The surface in question is a patch of helices and loop, with the edge of a strand, on the antibiotic biosynthesis monooxygenase from Herbiconiux. The binder that covers it is an antibody Fv. All structures and binding outcomes here are computed predictions, and none has been measured.

Target sequence: MIHEHAIIAIAPADVPVFENRISAACSILLRSPGCASAEIRPTLDRPGQYLLTVGWASLSDHLETFAASPAATELHDLIGSLFAETPVVVHVEAAS

Starting design: VH: QVQLQESGPGLVAPSQSLSITCTVSGFSVATSEVNWVRQPPGKGLEWLGMIWGLNFRAYNSALKSRLSISKDNSKSQVFLKMNSLHTDDTARYYCARRHRRYILYWGQGTTLTVSS VL: DIVLTQSPASLSASVGETVTITCRASGNLEGSLAWYQQKQGKSPQLLVYSASYLADGVPSRFSGSGSGTQYSLKINSLQPEDFGSYYCQHYGSTPKTFGGGTKLEIK

The two are predicted to dock like this:
Amino acid sequence: MIHEHAIIAIAPADVPVFENRISAACSILLRSPGCASAEIRPTLDRPGQYLLTVGWASLSDHLETFAASPAATELHDLIGSLFAETPVVVHVEAAS
Amino acid sequence: QVQLQESGPGLVAPSQSLSITCTVSGFSVATSEVNWVRQPPGKGLEWLGMIWGLNFRAYNSALKSRLSISKDNSKSQVFLKMNSLHTDDTARYYCARRHRRYILYWGQGTTLTVSS
Amino acid sequence: DIVLTQSPASLSASVGETVTITCRASGNLEGSLAWYQQKQGKSPQLLVYSASYLADGVPSRFSGSGSGTQYSLKINSLQPEDFGSYYCQHYGSTPKTFGGGTKLEIK
């Protein structure tokens, strides 16, 4: 089990639209093979920035299976097109 | 300074494959969306595809069976490959970087001629 | 895929005139539309983003408007440097698409 983490930056004008789409974005991820958890939470101290955390069974479930699927295009159209820039994505071992 | 520069073969025969390189500076290809756009002589702009994030790629629907976009983060390069070339693929090819939600930074383009 | 229908395809006007170029989308863009200017032999340059916001350094005689499926670029008091081609482009979904272009010639 691993976690994908990213900081999402959204321009102020796009925040209301982005926030209305968070639930649908997490649902797309949760339906994906190997996805155990998905959440997007606003940061407390950086307006317009959000922490994405996704639990994957393996690195390949994210980087190969999900990335090649129609769900990746759906997620991009839903929220990725709103990003002020592409976030740096890191993957870490899940806490035991 | 954000800069993009395309380089390619210039002239290619029909049915062969194209490879064009976009070399960039002033930003990281690992954290940026790079788009490919072409323009046939005397005609309009046509979006070809993009690469975004670690593995996300999207392509022009009519061309997607012939297109492949990849990158090398360590060389600051993005690659466009196109198979089964036709004379209709003759165009100027641009790479361009997204800023916020829209394309802002363009390379100068490189011309590809597909001819016998 | 969203199709952008741009009109007119070509336009001749005199310096000092006001011109309007239109872009109609086959689906709701929710304002995710840009306008580009391309001078002969040059790369495209951004004029307008998000339908109505001017890019940095663009003269105030340019203005964009519209919503949903109908968008316009207006150029007030045309200058000699405004001739060239103009393209609308949407970024509201994948694939992105360009309009067919408008060639603006100064009489």
């Amino acid at each position: 089990m691993i976690h994908e983490h990213a900081i999402i930056a959204i321009a102020p004008a796009d925040v209301p639209v982005f926030e209305n789409r968070i639930s649908a974005a997490c649902s797309i991820l949760l339906r994906s093979p190997g996805c155990a958890s998905a959440e997007i939470r606003p940061t407390l101290d950086r307006p317009g920035q959000y922490l994405l955390t996704v639990g994957w069974a393996s690195l390949s479930d994210h980087l190969e299976t999900f990335a090649a699927s129609p769900a990746a295009t759906e997620l991009h159209d839903l929220i990725g097109s709103l990003f002020a820039e592409t976030p740096v994505v890191v993957h870490v071992e899940a806490a035991s | 300074q954000v800069q993009l520069q395309e380089s390619g073969p210039g002239l290619v025969a029909p049915s062969q494959s194209l490879s064009i390189t976009c070399t960039v500076s002033g930003f990281s290809v690992a954290t940026s969306e790079v788009n490919w756009v072409r323009q046939p002589p005397g005609k309009g702009l046509e979006w070809l595809g993009m690469i975004w994030g670690l593995n996300f790629r999207a392509y022009n629907s009519a061309l997607k069976s012939r297109l492949s976009i990849s990158k090398d983060n360590s060389k600051s390069q993005v690659f466009l490959k196109m198979n089964s070339l036709h004379t209709d693929d003759t165009a100027r090819y641009y790479c361009a970087r997204r800023h916020r939600r829209y394309i802002l930074y363009w390379g100068q383009g490189t011309t590809l001629t597909v001819s016998s | 895929d969203i199709v952008l229908t741009q009109s007119p395809a070509s336009l001749s006007a005199s310096v000092g005139e006001t011109v309007t170029i239109t872009c109609r989308a086959s689906g709701n863009l929710e304002g995710s539309l840009a306008w580009y200017q391309q001078k002969q032999g040059k790369s495209p340059q951004l004029l307008v983003y998000s339908a109505s916001y001017l890019a940095d350094g663009v003269p105030s005689r340019f203005s964009g408007s519209g919503s949903g499926t109908q968008y316009s670029l207006k150029i007030n008091s045309l200058q000699p440097e405004d001739f060239g081609s103009y393209y609308c482009q949407h970024y509201g979904s994948t694939p992105k698409t360009f309009g067919g272009g408008t060639k603006l010639e100064i009489k």

Numbering runs sequentially along each chain. Antibody residues are marked heavy or light, and unmarked residues belong to the target. Each mutant is made from the template, the best design so far, and compared with it. The starting design cannot be placed reliably on the target, so its contacts are unknown.

The first mutant, heavy W52T/F56H, replaces two aromatic residues in CDR-H2 with smaller, more polar ones. It scores below the template. Its position is also uncertain, so lost aromatic surface is only a guess at the cause.

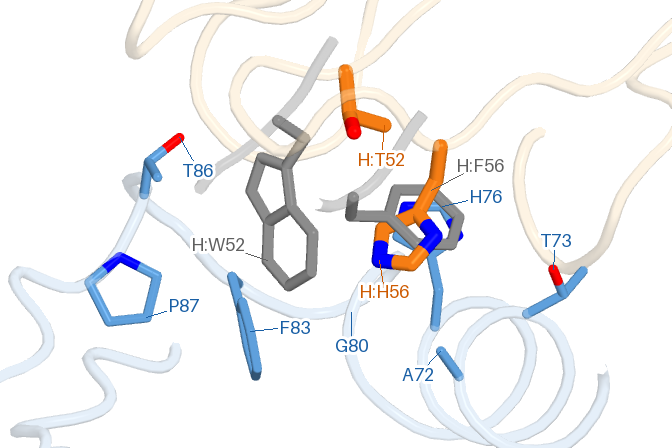
Heavy W52T/F56H near target A72, H76 and F83, with old side chains gray, new ones orange and target residues blue, as in every close-up. Throughout, dashed lines are the polar contacts of just the one model drawn; the discussion ignores those that don't recur across predictions.

Heavy T31I exchanges a hydroxyl for more hydrocarbon in CDR-H1. The score stays level, the placement remains unresolved, and the swap is not kept.

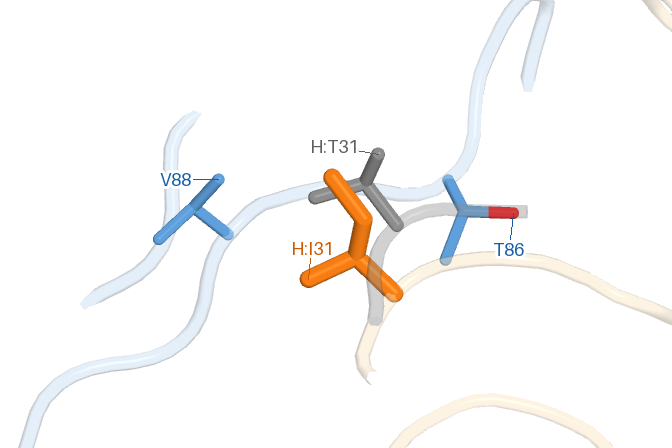
Heavy T31I beside target T86 and V88.

Heavy E33H/R100Y removes an acid from CDR-H1 and a base from CDR-H3. The result is a predicted loss, with no dependable contacts to explain it.

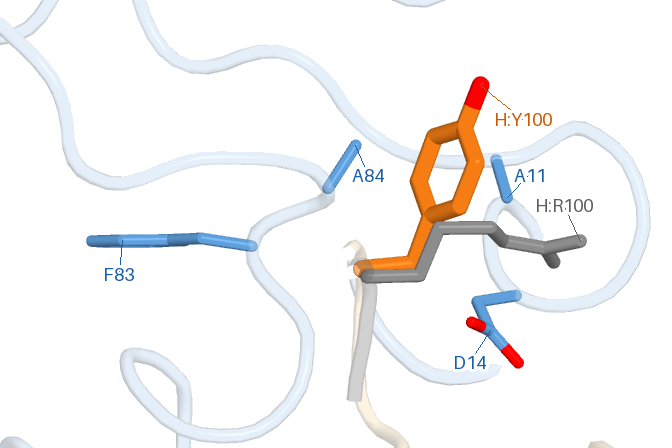
Heavy R100Y near target D14, F83 and A84.

With heavy R101Q, a CDR-H3 arginine becomes a neutral amide. This mutant scores below the template. The charge or reach of arginine may matter, though neither model settles where it points.

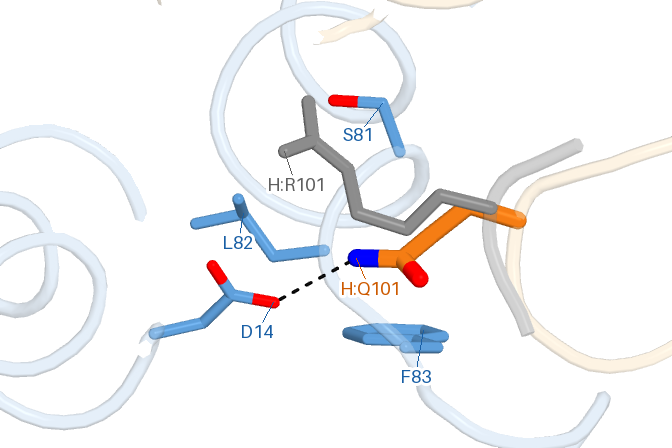
Heavy R101Q near target D14, S81 and L82.

Heavy S32E/E33D adds one acid to CDR-H1 and shortens its neighbor. A predicted loss follows, and the uncertain structure offers no reason.

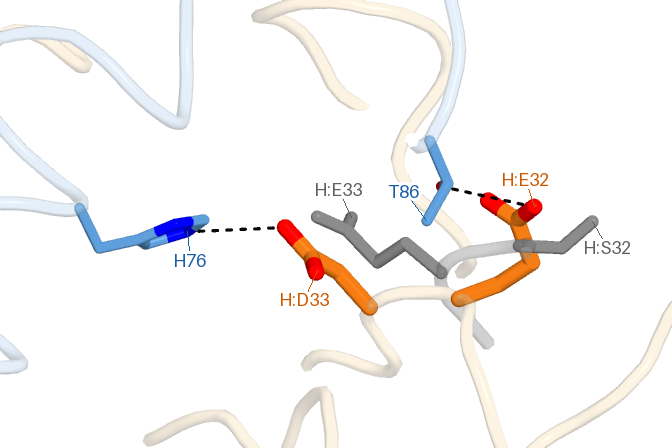
Heavy S32E/E33D near target H76 and T86.

Light S93N turns a CDR-L3 serine, whose contacts are unknown, into asparagine. It scores above the template and takes its place. The complex now has a credible arrangement, with light N93 resting against D77. The larger side chain may help seat the loop on that helix.

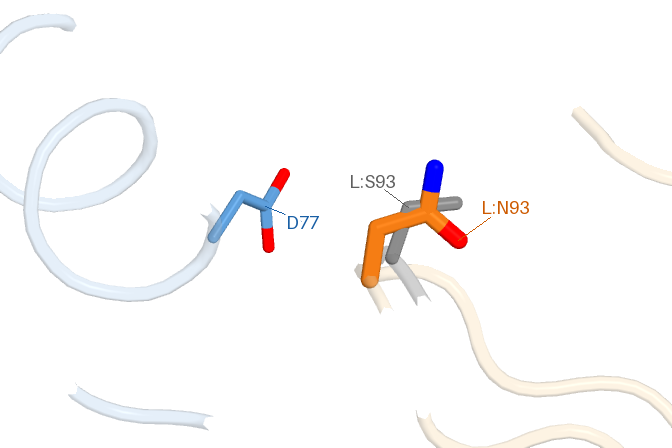
Light S93N beside target D77.

Next comes heavy T31N/R100N. Heavy T31 only grazes E85, T86 and V88, while heavy R100 lies against A84 and shares a backbone hydrogen bond with it. The pair brings a predicted gain and is carried forward. Heavy N31 bonds to T86 through its backbone, and heavy N100 stays against A84, although the bond there disappears, as does the contact of heavy R101 with S81. A better fit along the target's loop is plausible, but neither swap can be credited alone.

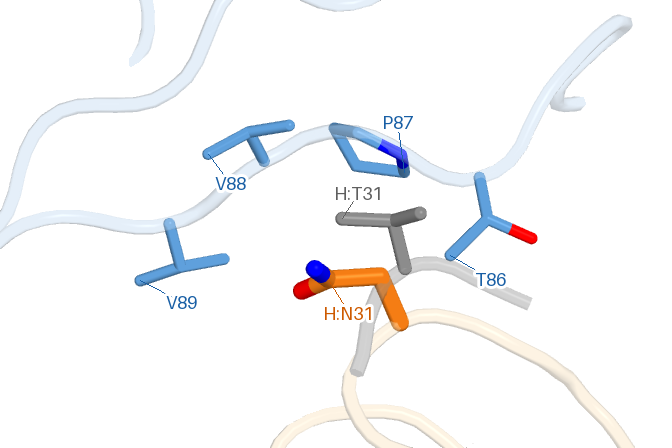
Heavy T31N beside target T86, P87 and V88.

Heavy L54I/light E30D/light T94R alters three contacts. Heavy L54 touches L63, light E30 forms a salt bridge with R21, and light T94 meets T73 and hydrogen-bonds to D77. The predicted loss is large, and the antibody no longer settles in one place. A shorter acid may miss R21, or arginine may crowd the space that threonine fits.

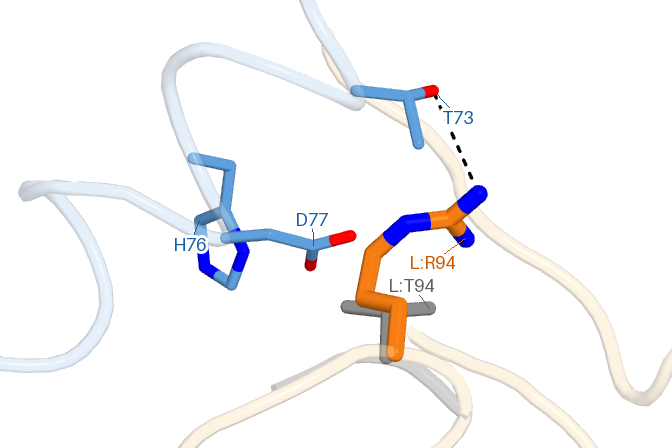
Light T94R near target T73, H76 and D77.

In heavy E33R/L54D, the glutamate being replaced hydrogen-bonds to H76, and the leucine leans on L63. The mutant scores far below the template and has no trustworthy placement. Reversing a charge beside histidine and putting an acid against leucine are both likely to be costly.

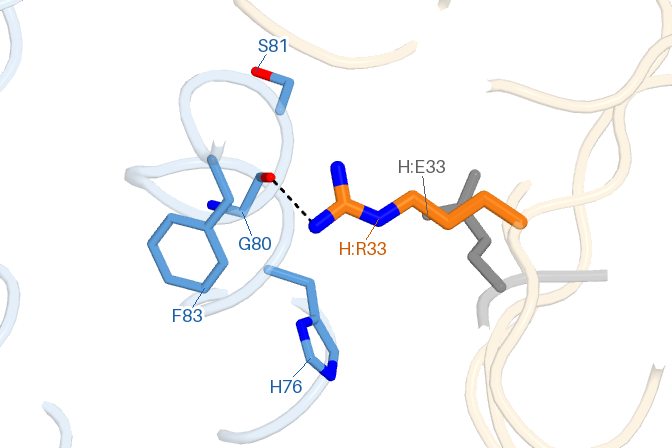
Heavy E33R near target H76, G80 and S81.

Heavy S32Y/light Y91L changes two marginal contacts, the serine brushing T86 and the tyrosine S81. This gives a large predicted loss and an unresolved complex. Such faint contacts do not explain it, though both residues may support the shape of their loops.

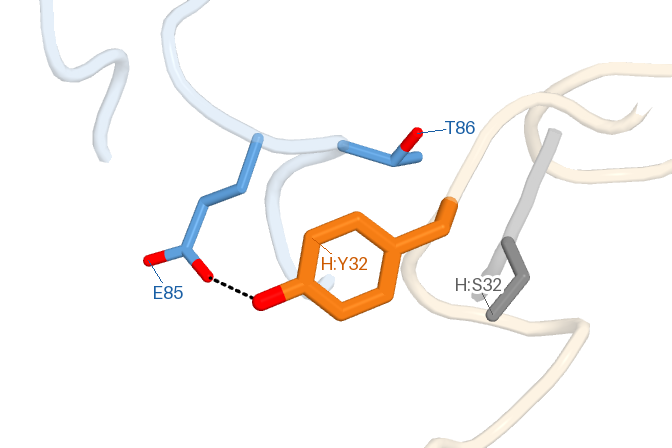
Heavy S32Y near target E85 and T86.

Heavy A30D/light N93I pairs a CDR-H1 position that makes no lasting contact with the residue resting on D77. It scores above the template, and both swaps stay. Heavy D30 remains off the target, while light I93 keeps the D77 contact. Light position 93 apparently needs no polar group, but the contacts leave the gain unexplained.

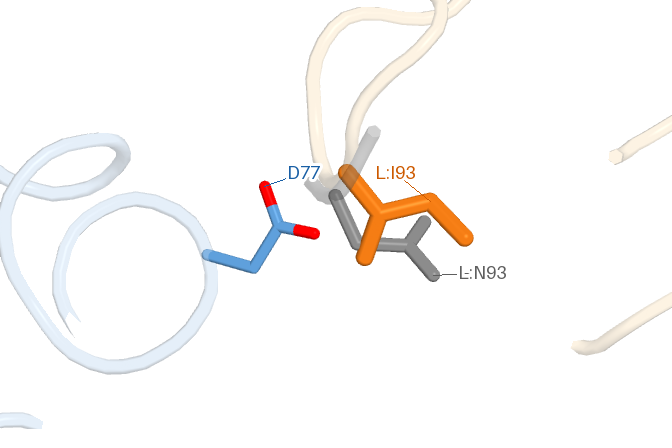
Light N93I beside target D77.

Now consider heavy N100D/light G92N/light T94S. Heavy N100 skims F83 and A84, light G92 skims D77 and S81, and light T94 bonds to D77 through both backbone and side chain. The score falls far below the template's, and the placement becomes unreliable. Serine keeps the hydroxyl, so possible causes include the missing methyl, crowding where glycine sat, or the new charge.

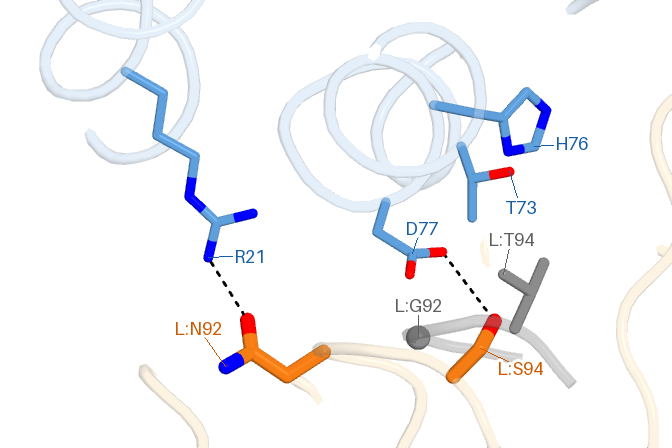
Light G92N/T94S near target R21, H76 and D77.

Heavy M50S/W52Y changes two CDR-H2 residues that lie against H76. The tryptophan also covers G80, F83 and T86, and hydrogen-bonds to T86. The score is essentially unchanged, so the template stands. Heavy S50 loses contact, heavy Y52 keeps only H76, and heavy F56 shifts from T73 and H76 toward F66 and A67. The tryptophan's broad footprint may be worth less than it looks.

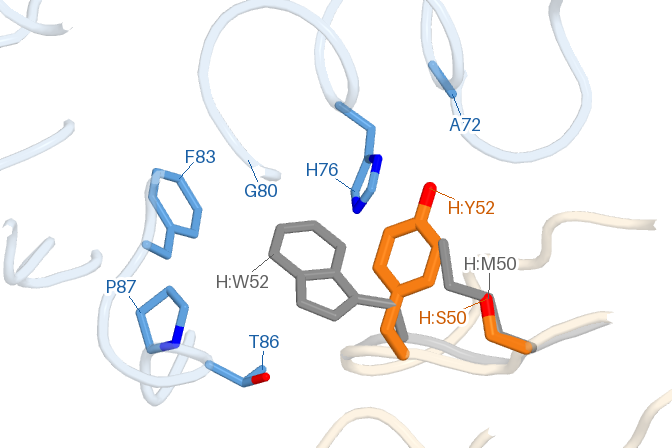
Heavy M50S/W52Y near target H76, F83 and T86.

Heavy F56H, this time alone, replaces a ring lying across A72, T73 and H76. It produces a large predicted loss. The histidine sits against A67 and A72 and bonds to the A67 backbone. Heavy R98 gains contact with S81, but heavy N31 leaves V88, and heavy W52 leaves G80 and F83. A new hydrogen bond seems a poor trade for a nonpolar ring on this helix.

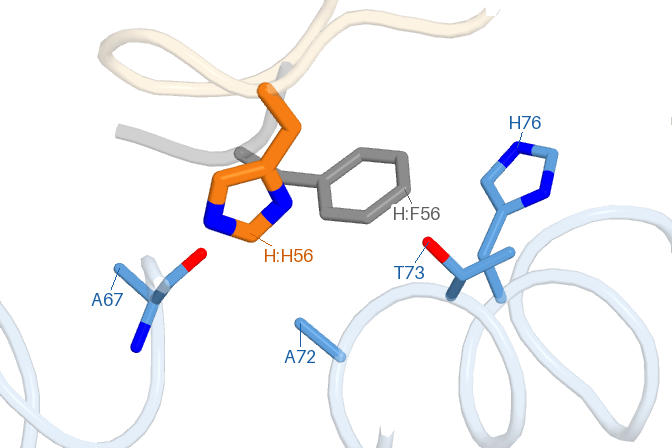
Heavy F56H among target A67, A72, T73 and H76.

In heavy N31L/G53Y/R98K, the asparagine touches V88, the glycine just reaches T86, and the arginine hydrogen-bonds to the backbone of G80 and F83. The mutant scores far below the template, with no clear binding position. Lysine keeps the charge but lacks arginine's spread of hydrogen-bond donors, and tyrosine may not fit in place of glycine. The three effects cannot be separated.

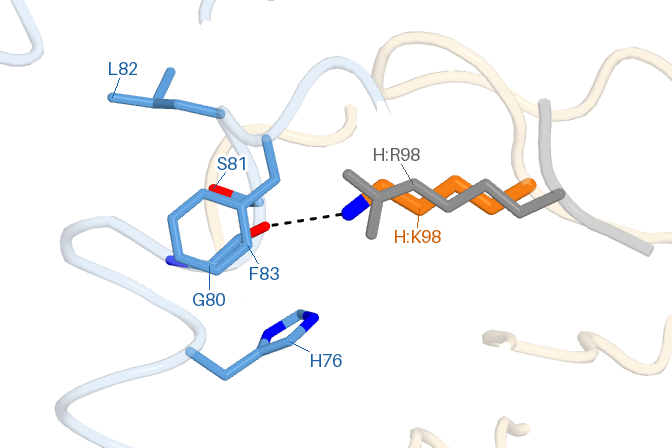
Heavy R98K near target G80, S81 and F83.

Light Y53T shrinks a CDR-L2 residue that has no steady hold on the target. A predicted gain makes this the new template. The threonine makes no contact either, so any benefit is presumably indirect.

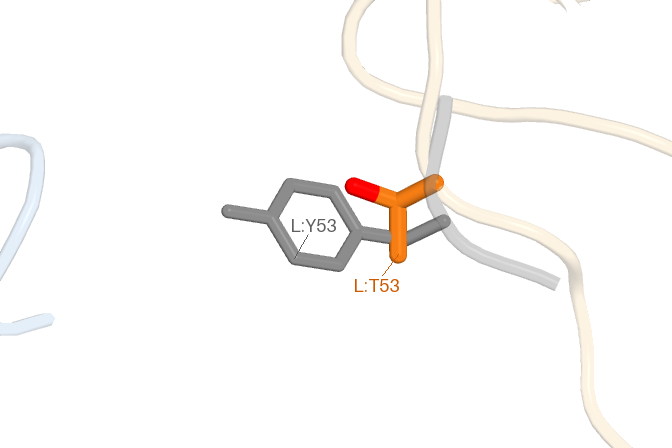
Light Y53T, with no target residue close enough to be drawn.

Heavy N55V/Y102W replaces an asparagine bonded to the L63 backbone and a CDR-H3 tyrosine without stable contacts. It scores above the template and is kept. Heavy V55 nestles against L63 and A67, while heavy W102 stays off the target. Valine plausibly suits those nonpolar side chains, though the tryptophan could contribute indirectly.

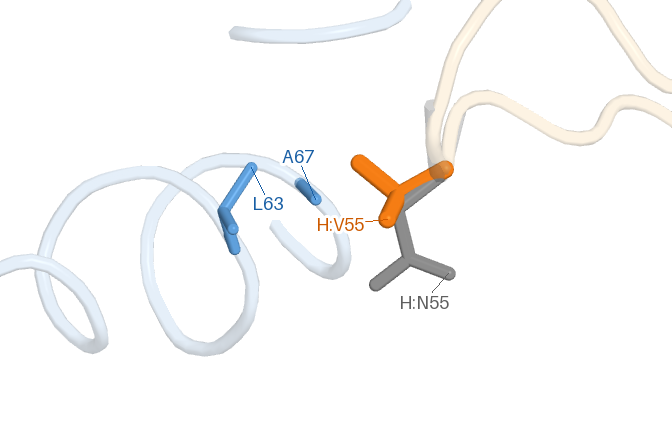
Heavy N55V beside target L63 and A67.

Heavy V29L/V34I/W52D enlarges two CDR-H1 valines that lie off the interface and removes the tryptophan that spans H76, G80, F83 and T86. The outcome is a predicted gain, and all three swaps are adopted. None of the new residues holds a target contact. Light T94 gains a hydrogen bond to H76, while heavy M50 loses H76 and heavy V55 loses A67. Removing the ring may let the interface resettle, or the larger CDR-H1 residues may brace their loop.

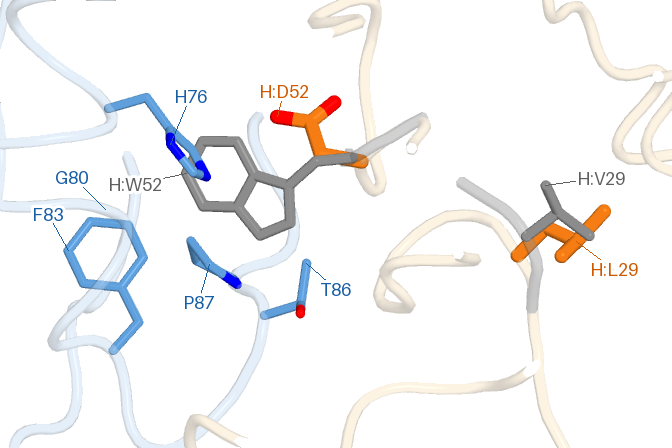
Heavy V29L/W52D near target H76, F83 and T86.

This mutant is the best overall. It scores far above the starting design, and its interface is predicted with confidence.

Final design: VH: QVQLQESGPGLVAPSQSLSITCTVSGFSLDNSEINWVRQPPGKGLEWLGMIDGLVFRAYNSALKSRLSISKDNSKSQVFLKMNSLHTDDTARYYCARRHNRWILYWGQGTTLTVSS VL: DIVLTQSPASLSASVGETVTITCRASGNLEGSLAWYQQKQGKSPQLLVYSASTLADGVPSRFSGSGSGTQYSLKINSLQPEDFGSYYCQHYGITPKTFGGGTKLEIK

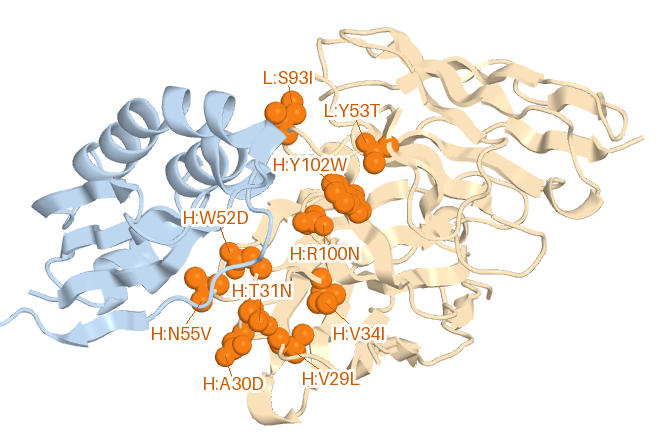
The final complex, with the target pale blue, the binder pale orange and side chains that differ from the start as orange spheres.

The predictions favor nonpolar side chains on one side of this site: heavy F56 across A72, T73 and H76, heavy L54 against L63 and V89, and heavy V55 against L63. Heavy N31 borders this region at V88.

The stretch from G80 to A84 offers its backbone for hydrogen bonds. Arginine serves it at heavy 98 and 101, and heavy N100 pairs backbone to backbone with A84. Salt bridges join heavy R101 to D14 and light E30 to R21. In CDR-L3, the models favor glycine at 92, bonded to S81, a residue larger than serine at 93 against D77, and threonine at 94, bonded to H76 and D77.

The clearest things to avoid are histidine at heavy 56 and glutamine at heavy 101, each a predicted loss by itself. Swaps at heavy 33, 54 and 98 or light 30, 92 and 94 appear only in losing combinations, so they call for caution without being individually to blame. A large aromatic at heavy 52 appears unnecessary, despite all the surface it can cover.